# Recognition of a Vulcanisaeta PUA domain protein by a minibinder

Target sequence: MVKRYFLSNKDIKELSNAVGELGPVFRSAKKVEVYELNEITTVYLVDDKPLVAKLTVKVDSGQREYIIPLLTYFYLNPPYIPSYPTVTVDDGAVPHIVNGADVMRPGIKEISGNFGVGDVLLIKDLKGRYIAIGVSLMTADEMRSTSKGKVIKVIHHLGDKIWNLAQELLKAK

Starting binder sequence: HKLTAKEVLEAFEEDVVFPFKFKDIKKVLTKEELKAFYEEFLKENPNIFEENGEFSIQARFMSYLQMKRKERLAQ

Predicted starting complex, target first:
Amino acid sequence: MVKRYFLSNKDIKELSNAVGELGPVFRSAKKVEVYELNEITTVYLVDDKPLVAKLTVKVDSGQREYIIPLLTYFYLNPPYIPSYPTVTVDDGAVPHIVNGADVMRPGIKEISGNFGVGDVLLIKDLKGRYIAIGVSLMTADEMRSTSKGKVIKVIHHLGDKIWNLAQELLKAK
Amino acid sequence: HKLTAKEVLEAFEEDVVFPFKFKDIKKVLTKEELKAFYEEFLKENPNIFEENGEFSIQARFMSYLQMKRKERLAQ
Repeated sequence: MVKRYFLSNKDIKELSNAVGELGPVFRSAKKVEVYELNEITTVYLVDDKPLVAKLTVKVDSGQREYIIPLLTYFYLNPPYIPSYPTVTVDDGAVPHIVNGADVMRPGIKEISGNFGVGDVLLIKDLKGRYIAIGVSLMTADEMRSTSKGKVIKVIHHLGDKIWNLAQELLKAK
Repeated sequence: HKLTAKEVLEAFEEDVVFPFKFKDIKKVLTKEELKAFYEEFLKENPNIFEENGEFSIQARFMSYLQMKRKERLAQ
């Protein structure tokens, strides 16, 4: 069942303390609306903008929740860039990633920051544009020393269902 | 700078982000329909140039066109 409701100020404060790098997004908000689309997808509308999602993702050890910035966040003049690790992919990789493929090591041109298995990564193209959000399958050190294979699971990308939902939510206003 | 329909459609042909999806859109919608949809898109998003950079507008319009293609195929 789809549910939509506004958070109380108390709930917003609790959420802001629970979401790490996205805390300031919620602390600066005048209102937060929750859009529970289904069992695995929740979108947060921050001051009427669909900026954050909670996703349940299947991983080796079962299921894990991730609270991530939607790509929409980066394209609506954000007040700051959250401090996530990043990888930069080459032009050959971009079409595959925006079509839902995971990131393969040979496609990566730059790895920035430190991270462990299961950490959220921002995926950029060579022009610095954010094209996807992923979850690392290895540590940063392992990724830098690996020359081949799948290294990042893509969980959100330009043109996916949640991107399209976000655009519909912006249009409705 | 206010992006024109011509500039957006050129980006859809040239930018590696768009070509795979744009080829499917072109199978269903004519160039004249695409230009008309851009004008409709701008009317539905009157503040888009103030709130978005060039790439954001392109990506959002691509999503709009994917919806229009889906609607056309459902007829």

The target is a PUA domain containing protein from Vulcanisaeta, and the binder has 75 residues. Binder helix 2 lies against a largely nonpolar patch around target Val94 and Pro95, while binder Asp15 forms a salt bridge with target Arg129. Helix 4 covers target Tyr75, Leu158 and Trp163 and reaches the polar Asn164 and Gln167.

All structures and changes in binding described here are computed predictions, not measurements. Each candidate is made from the best design so far. Residues cited with numbers below 70 belong to the binder, and the rest to the target.

## The two contact helices and the Glu51 loop

The first candidate combines Asp15Glu, Val17Leu and Phe55Trp. Asp15 pairs with target Arg129, Val17 rests on Val94, and Phe55 lies against Tyr75, Arg129 and Leu158. In this variant, predicted recognition of the target is far poorer. No reliable bound arrangement emerges. All three side chains grow, so crowding is a plausible cause.

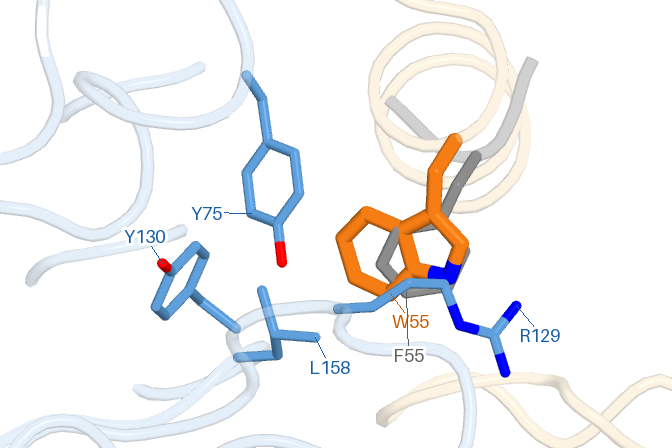
Phe55Trp beside target Tyr75, Arg129 and Leu158, with the old side chain gray, the new one orange and target residues blue. These views use one predicted model apiece and draw its polar contacts as dashes; the discussion ignores those that don't recur across predictions.

Val17Ala, Lys21Glu and Glu51Leu come next. Val17 touches target Val94, Lys21 hydrogen-bonds to the backbone of Val98 and Leu158, and the Glu51 backbone bonds to Asn77. If these mutations were made, binding would probably be severely compromised. The binder cannot be placed with confidence, perhaps partly because glutamate cannot replace lysine as a donor to backbone carbonyls.

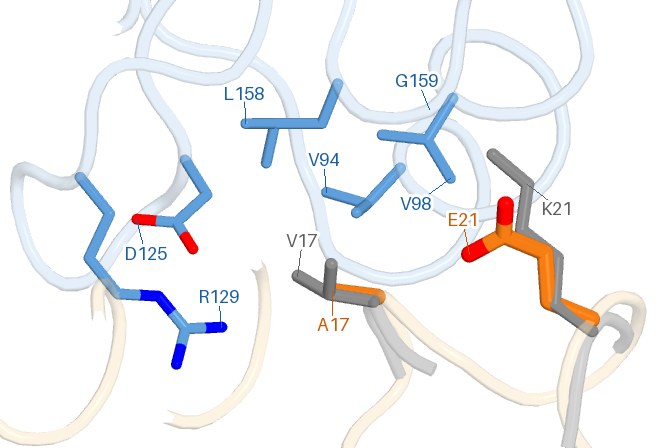
Val17Ala and Lys21Glu with target Val94, Val98 and Leu158.

Val17Ile changes the same contact with target Val94, while Asn52Gln and Gln66Phe replace residues that only graze the target, near Tyr75 and Asn164 respectively. The candidate is expected to fall short of the starting design in binding. Ile17 reaches beyond Val94 to Arg129, Ile131 and Leu158, and Lys21 gains packing against Val98, but Gln52 stays marginal and Phe66 finds no lasting partner. The added contacts do not explain the decline.

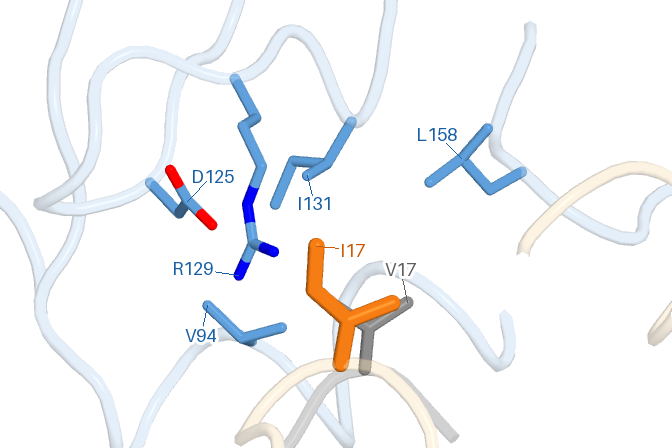
Val17Ile among target Val94, Arg129, Ile131 and Leu158.

Glu44Pro and Glu51Ala alter a helix 3 residue that brushes target Lys171 and the loop residue bonded to Asn77. This variant is predicted to leave the binder much less able to bind. Its position on the target is uncertain. Proline lacks a backbone amide hydrogen and may disturb helix 3, although its effect is not isolated.

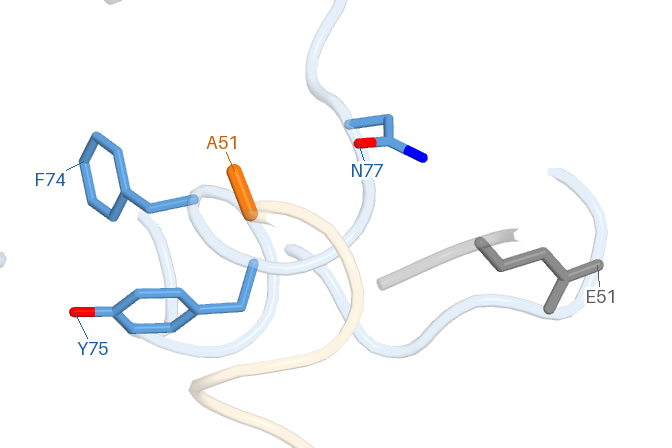
Glu51Ala, laid onto the earlier pose, near target Phe74, Tyr75 and Asn77.

## Helix 4 and the surrounding contacts

Ser56Phe, Ala59Glu and Arg60Ser all fall on one helical face. Ser56 packs against target Tyr75 and bonds to its backbone, Ala59 meets Trp163, and Arg60 bonds to Gln167. The prediction for this set is greatly weakened binding, with no dependable model of the complex. Phenylalanine cannot supply the serine's hydrogen bond, and a carboxylate beside Trp163 is probably costly to bury.

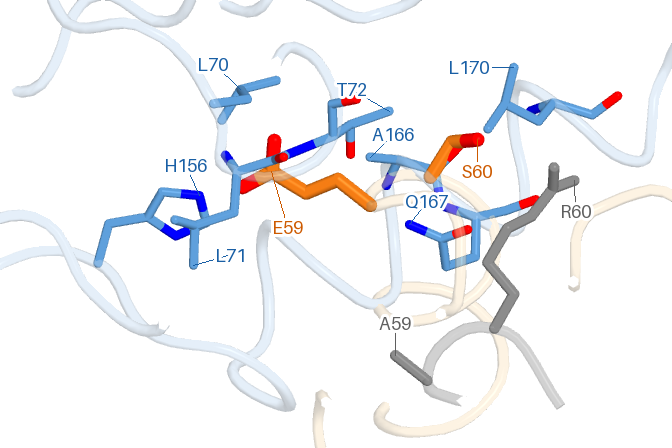
Arg60Ser and Ala59Glu, laid onto the earlier pose, with target His156, Gln167 and Leu170.

Val16Asn and Arg60Asn involve both helices: Val16 sits against target Asp91, Val94 and Pro95, and Arg60 bonds to Gln167. When modeled, the pair appears to impair binding sharply. The new contacts cannot be assigned, but a polar amide may be a poor match for the hydrocarbon surface of Val94 and Pro95.

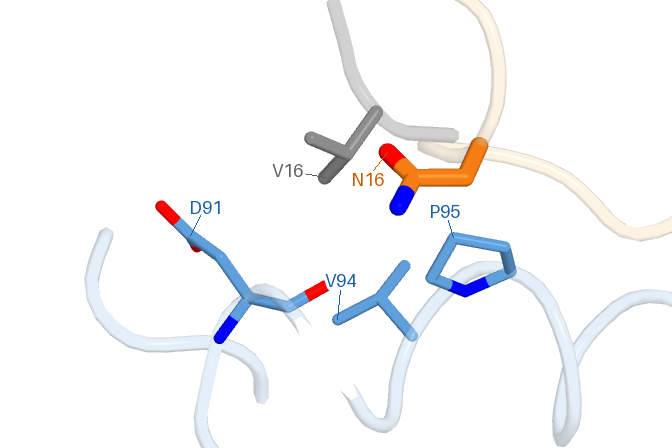
Val16Asn, superimposed on the earlier pose, facing target Asp91, Val94 and Pro95.

Another candidate carries Glu44Gln, Arg60Met and Ser63Leu. Glu44 lies near target Lys171, Arg60 bonds to Gln167, and Ser63 bonds to Asn164 while leaning on Gln167. In this variant, computed recognition is much poorer, and no convincing complex forms. Two larger nonpolar side chains may sit badly against the target's amides.

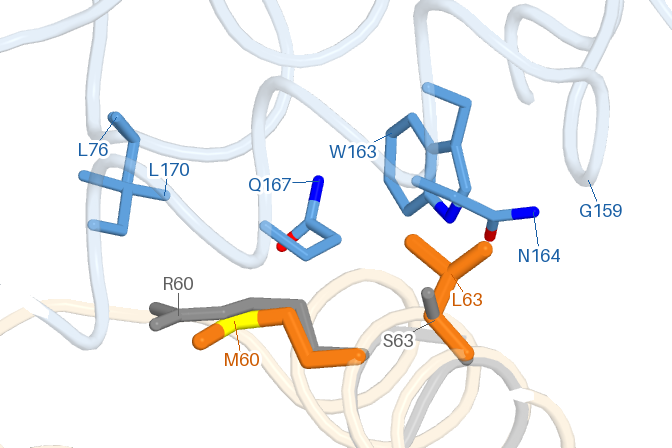
Ser63Leu and Arg60Met, laid onto the earlier pose, by target Trp163, Asn164 and Gln167.

Glu44Gln is also tried with Ala59Ser and Met67Ala. Ala59 rests on target Trp163, whereas Glu44 skims Lys171 and Met67 skims Glu168 and Lys171. With these changes, predicted binding would be badly compromised. The bound geometry is unresolved. A hydroxyl may be unwelcome beside Trp163, though either peripheral change could contribute.

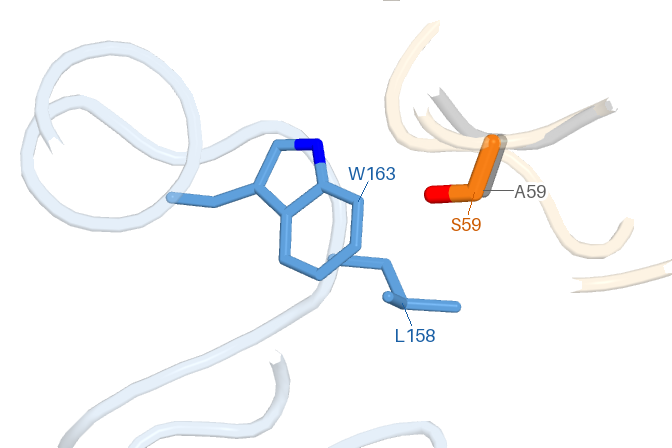
Ala59Ser, superimposed on the earlier pose, beside target Leu158 and Trp163.

Glu51Asp and Ser63Ile replace the residues that hydrogen-bond to target Asn77 and Asn164. Given this pair, the variant is expected to fall far short of the starting design in binding. No trustworthy placement is found. As with leucine, a bulky side chain without a hydroxyl may not suit position 63.

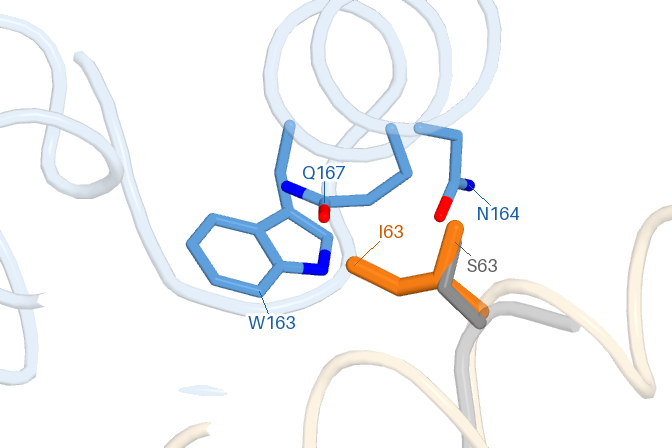
Ser63Ile, laid onto the earlier pose, with target Trp163, Asn164 and Gln167.

Glu44Val, Phe55Leu and Met67Lys change the two marginal residues near target Lys171 and the ring that meets Tyr75, Arg129 and Leu158. The resulting binder is predicted to be far less able to bind, and its contacts are undetermined. Taken with the tryptophan candidate, this suggests that position 55 prefers the shape of phenylalanine, though neither tests it alone. The starting design remains the best so far.

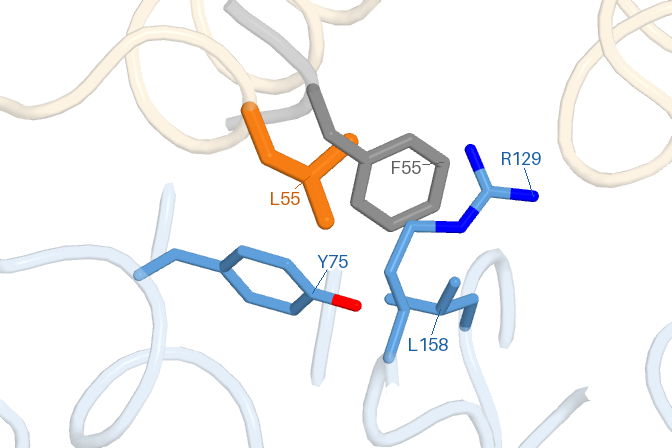
Phe55Leu against target Tyr75, Arg129 and Leu158.

## The Pro95 and Trp163 patches

Val16Ala, Glu50Ile and Ala59Leu are made together. Val16 covers target Asp91, Val94 and Pro95, Glu50 grazes Asn77, and Ala59 touches Trp163. Predicted binding is about unchanged, and the mutations are not kept. Leu59 spans Tyr75, Leu158 and Trp163, but Ala16 scarcely reaches its patch, Ile50 has no stable partner, and Arg60 and Ser63 lose their hydrogen bonds to the target. Gains and losses may cancel.

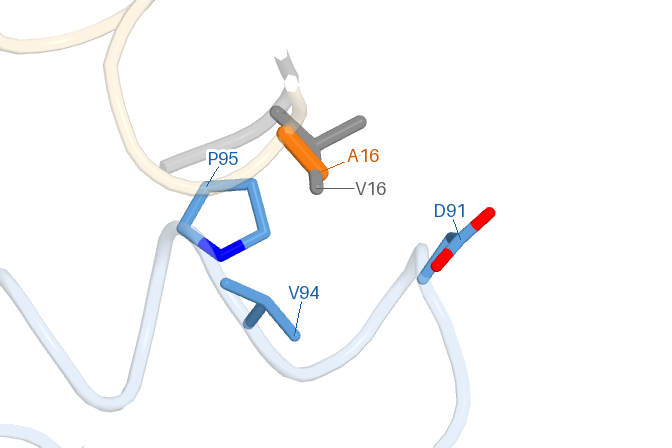
Val16Ala opposite target Asp91, Val94 and Pro95.

Val16Pro with Ala59Leu again replaces the valine on target Pro95 and the alanine on Trp163. In the model, this pair appears to enhance binding, and it becomes the best design so far. Leu59 makes the same broad contacts, and the same hydrogen bonds disappear, but Pro16 retains Asp91, Val94 and Pro95. Its compact ring probably preserves packing that alanine gives up, although the two candidates also differ at position 50.

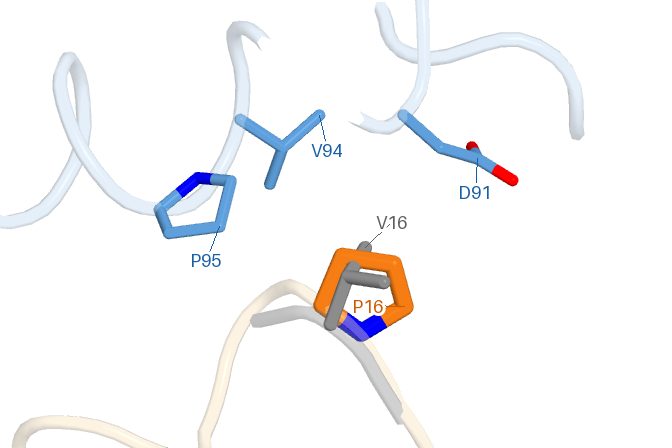
Val16Pro with target Asp91, Val94 and Pro95.

Lys21Gln, Asp24Lys and Glu54Asp are added to that design. Here Lys21 bonds to the backbone of target Val98 and touches Gly159, while Asp24 and Glu54 have no persistent contact. In this variant, predicted recognition is better, and all three mutations are carried forward. Gln21 only brushes Leu158 and Gly159, Lys24 just reaches Asn99, and Asp54 stays clear of the target. Ser63 regains its bond to Asn164, which may help, but the mutated residues' own contacts offer little explanation.

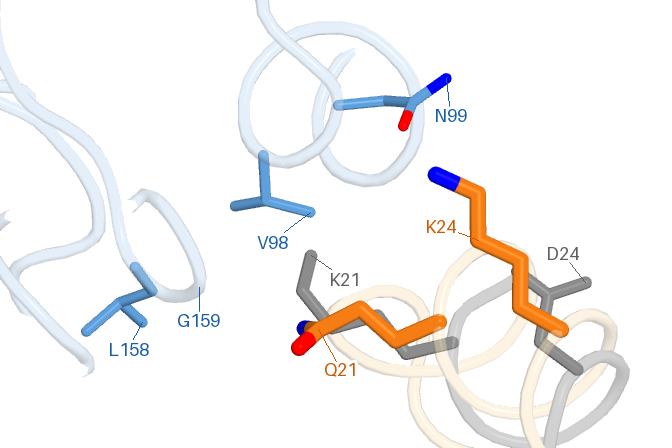
Lys21Gln and Asp24Lys near target Val98, Asn99, Leu158 and Gly159.

Glu44Gln, Glu51Asp and Leu59Gln follow. The glutamates lightly touch target Lys171 and Asn77, and Leu59 bridges Tyr75, Leu158 and Trp163. If these mutations were made, binding would be expected to suffer greatly, so none is retained. The light contacts persist, while Gln59 keeps Leu158 and Trp163 but loses Tyr75. A polar group in this hydrophobic patch is a likely liability, consistent with the glutamate and serine candidates. However, both accompanying mutations also occur in earlier unfavorable candidates.

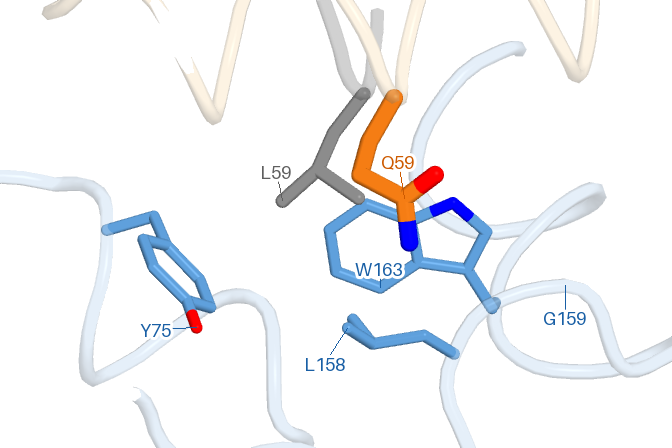
Leu59Gln among target Tyr75, Leu158 and Trp163.

## Helix 2 along Val94 and Pro95

Pro16Tyr, Val17Tyr and Tyr64Val replace the two compact residues on target Val94 and a ring that skims Lys171. This candidate is expected to bind less well than the best design so far and is set aside. Tyr16 bonds to Asp91 but leaves Pro95, Tyr17 bonds to Asp125 and Arg129, and binder Phe18 and Gln21 gain contacts with Val98. Meanwhile, the salt bridge from Asp15 to Arg129 is lost. The new hydrogen bonds may not repay the lost ion pair and packing.

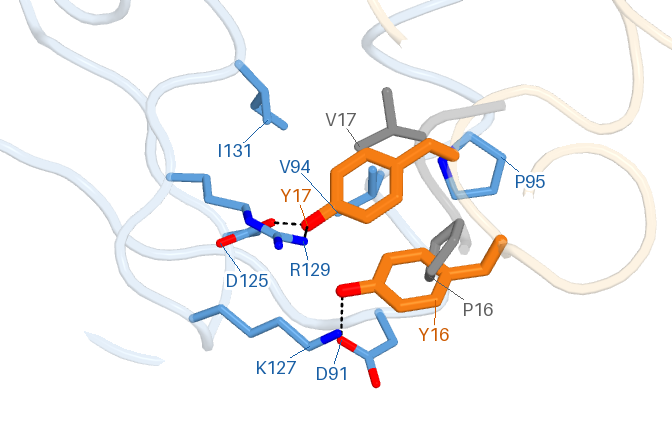
Val17Tyr and Pro16Tyr with target Asp91, Val94, Pro95, Asp125 and Arg129.

Pro19Phe, Phe37Tyr and Gln66Glu alter three residues with no consistent target contact. The variant is predicted to leave the binder better able to bind, and it is adopted. Phe19 now lies against target Pro95, Glu66 grazes Asn164, and Tyr37 remains out of contact. Aromatic rings pack well against proline, and removing a proline may also steady helix 2, but the three mutations are not tested separately.

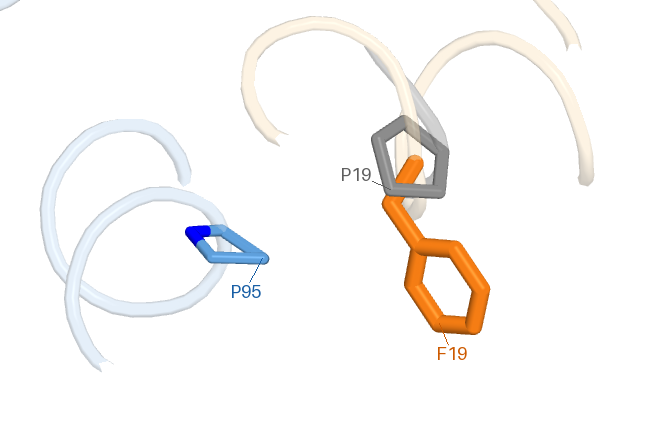
Pro19Phe beside target Pro95.

## The interface as a whole

This last candidate is the best overall, with predicted binding far better than at the start and a confidently modeled interface. It carries Val16Pro, Pro19Phe, Lys21Gln, Asp24Lys, Phe37Tyr, Glu54Asp, Ala59Leu and Gln66Glu.

Final binder sequence: HKLTAKEVLEAFEEDPVFFFQFKKIKKVLTKEELKAYYEEFLKENPNIFEENGDFSIQLRFMSYLEMKRKERLAQ

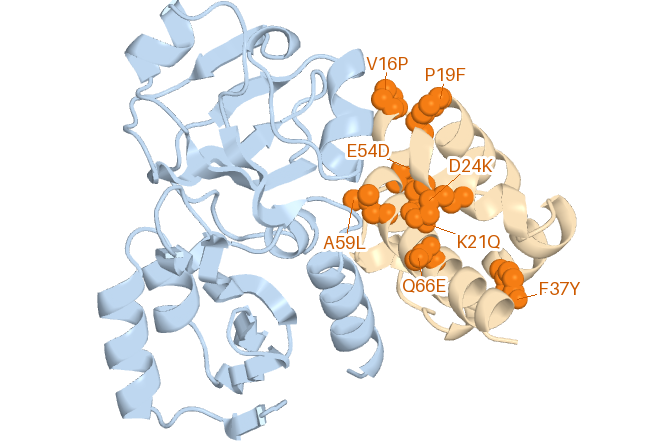
The final complex, with the target pale blue, the binder pale orange and side chains that differ from the start as orange spheres.

The predictions favor a binder that covers two nonpolar patches. Around target Val94 and Pro95, they favor compact side chains at binder positions 16 and 17, here proline and valine, supported by Phe19 and by Phe20, which also reaches His96 and Asn99. Over target Tyr75, Leu158 and Trp163, they favor phenylalanine at 55 and leucine at 59. Polar contacts complete the interface: binder Asp15 and Glu44 form salt bridges with target Arg129 and Lys171, and the small Ser63 hydrogen-bonds to Trp163 and Asn164.

Because every candidate combines mutations, the cautions are inferences. The predictions argue against polar residues at 59, bulky nonpolar ones at 63, larger ones at 16 and 17, and replacement of Asp15, Glu44, Glu51 or Phe55. They favor extending nonpolar packing while keeping the salt bridge to target Arg129 intact.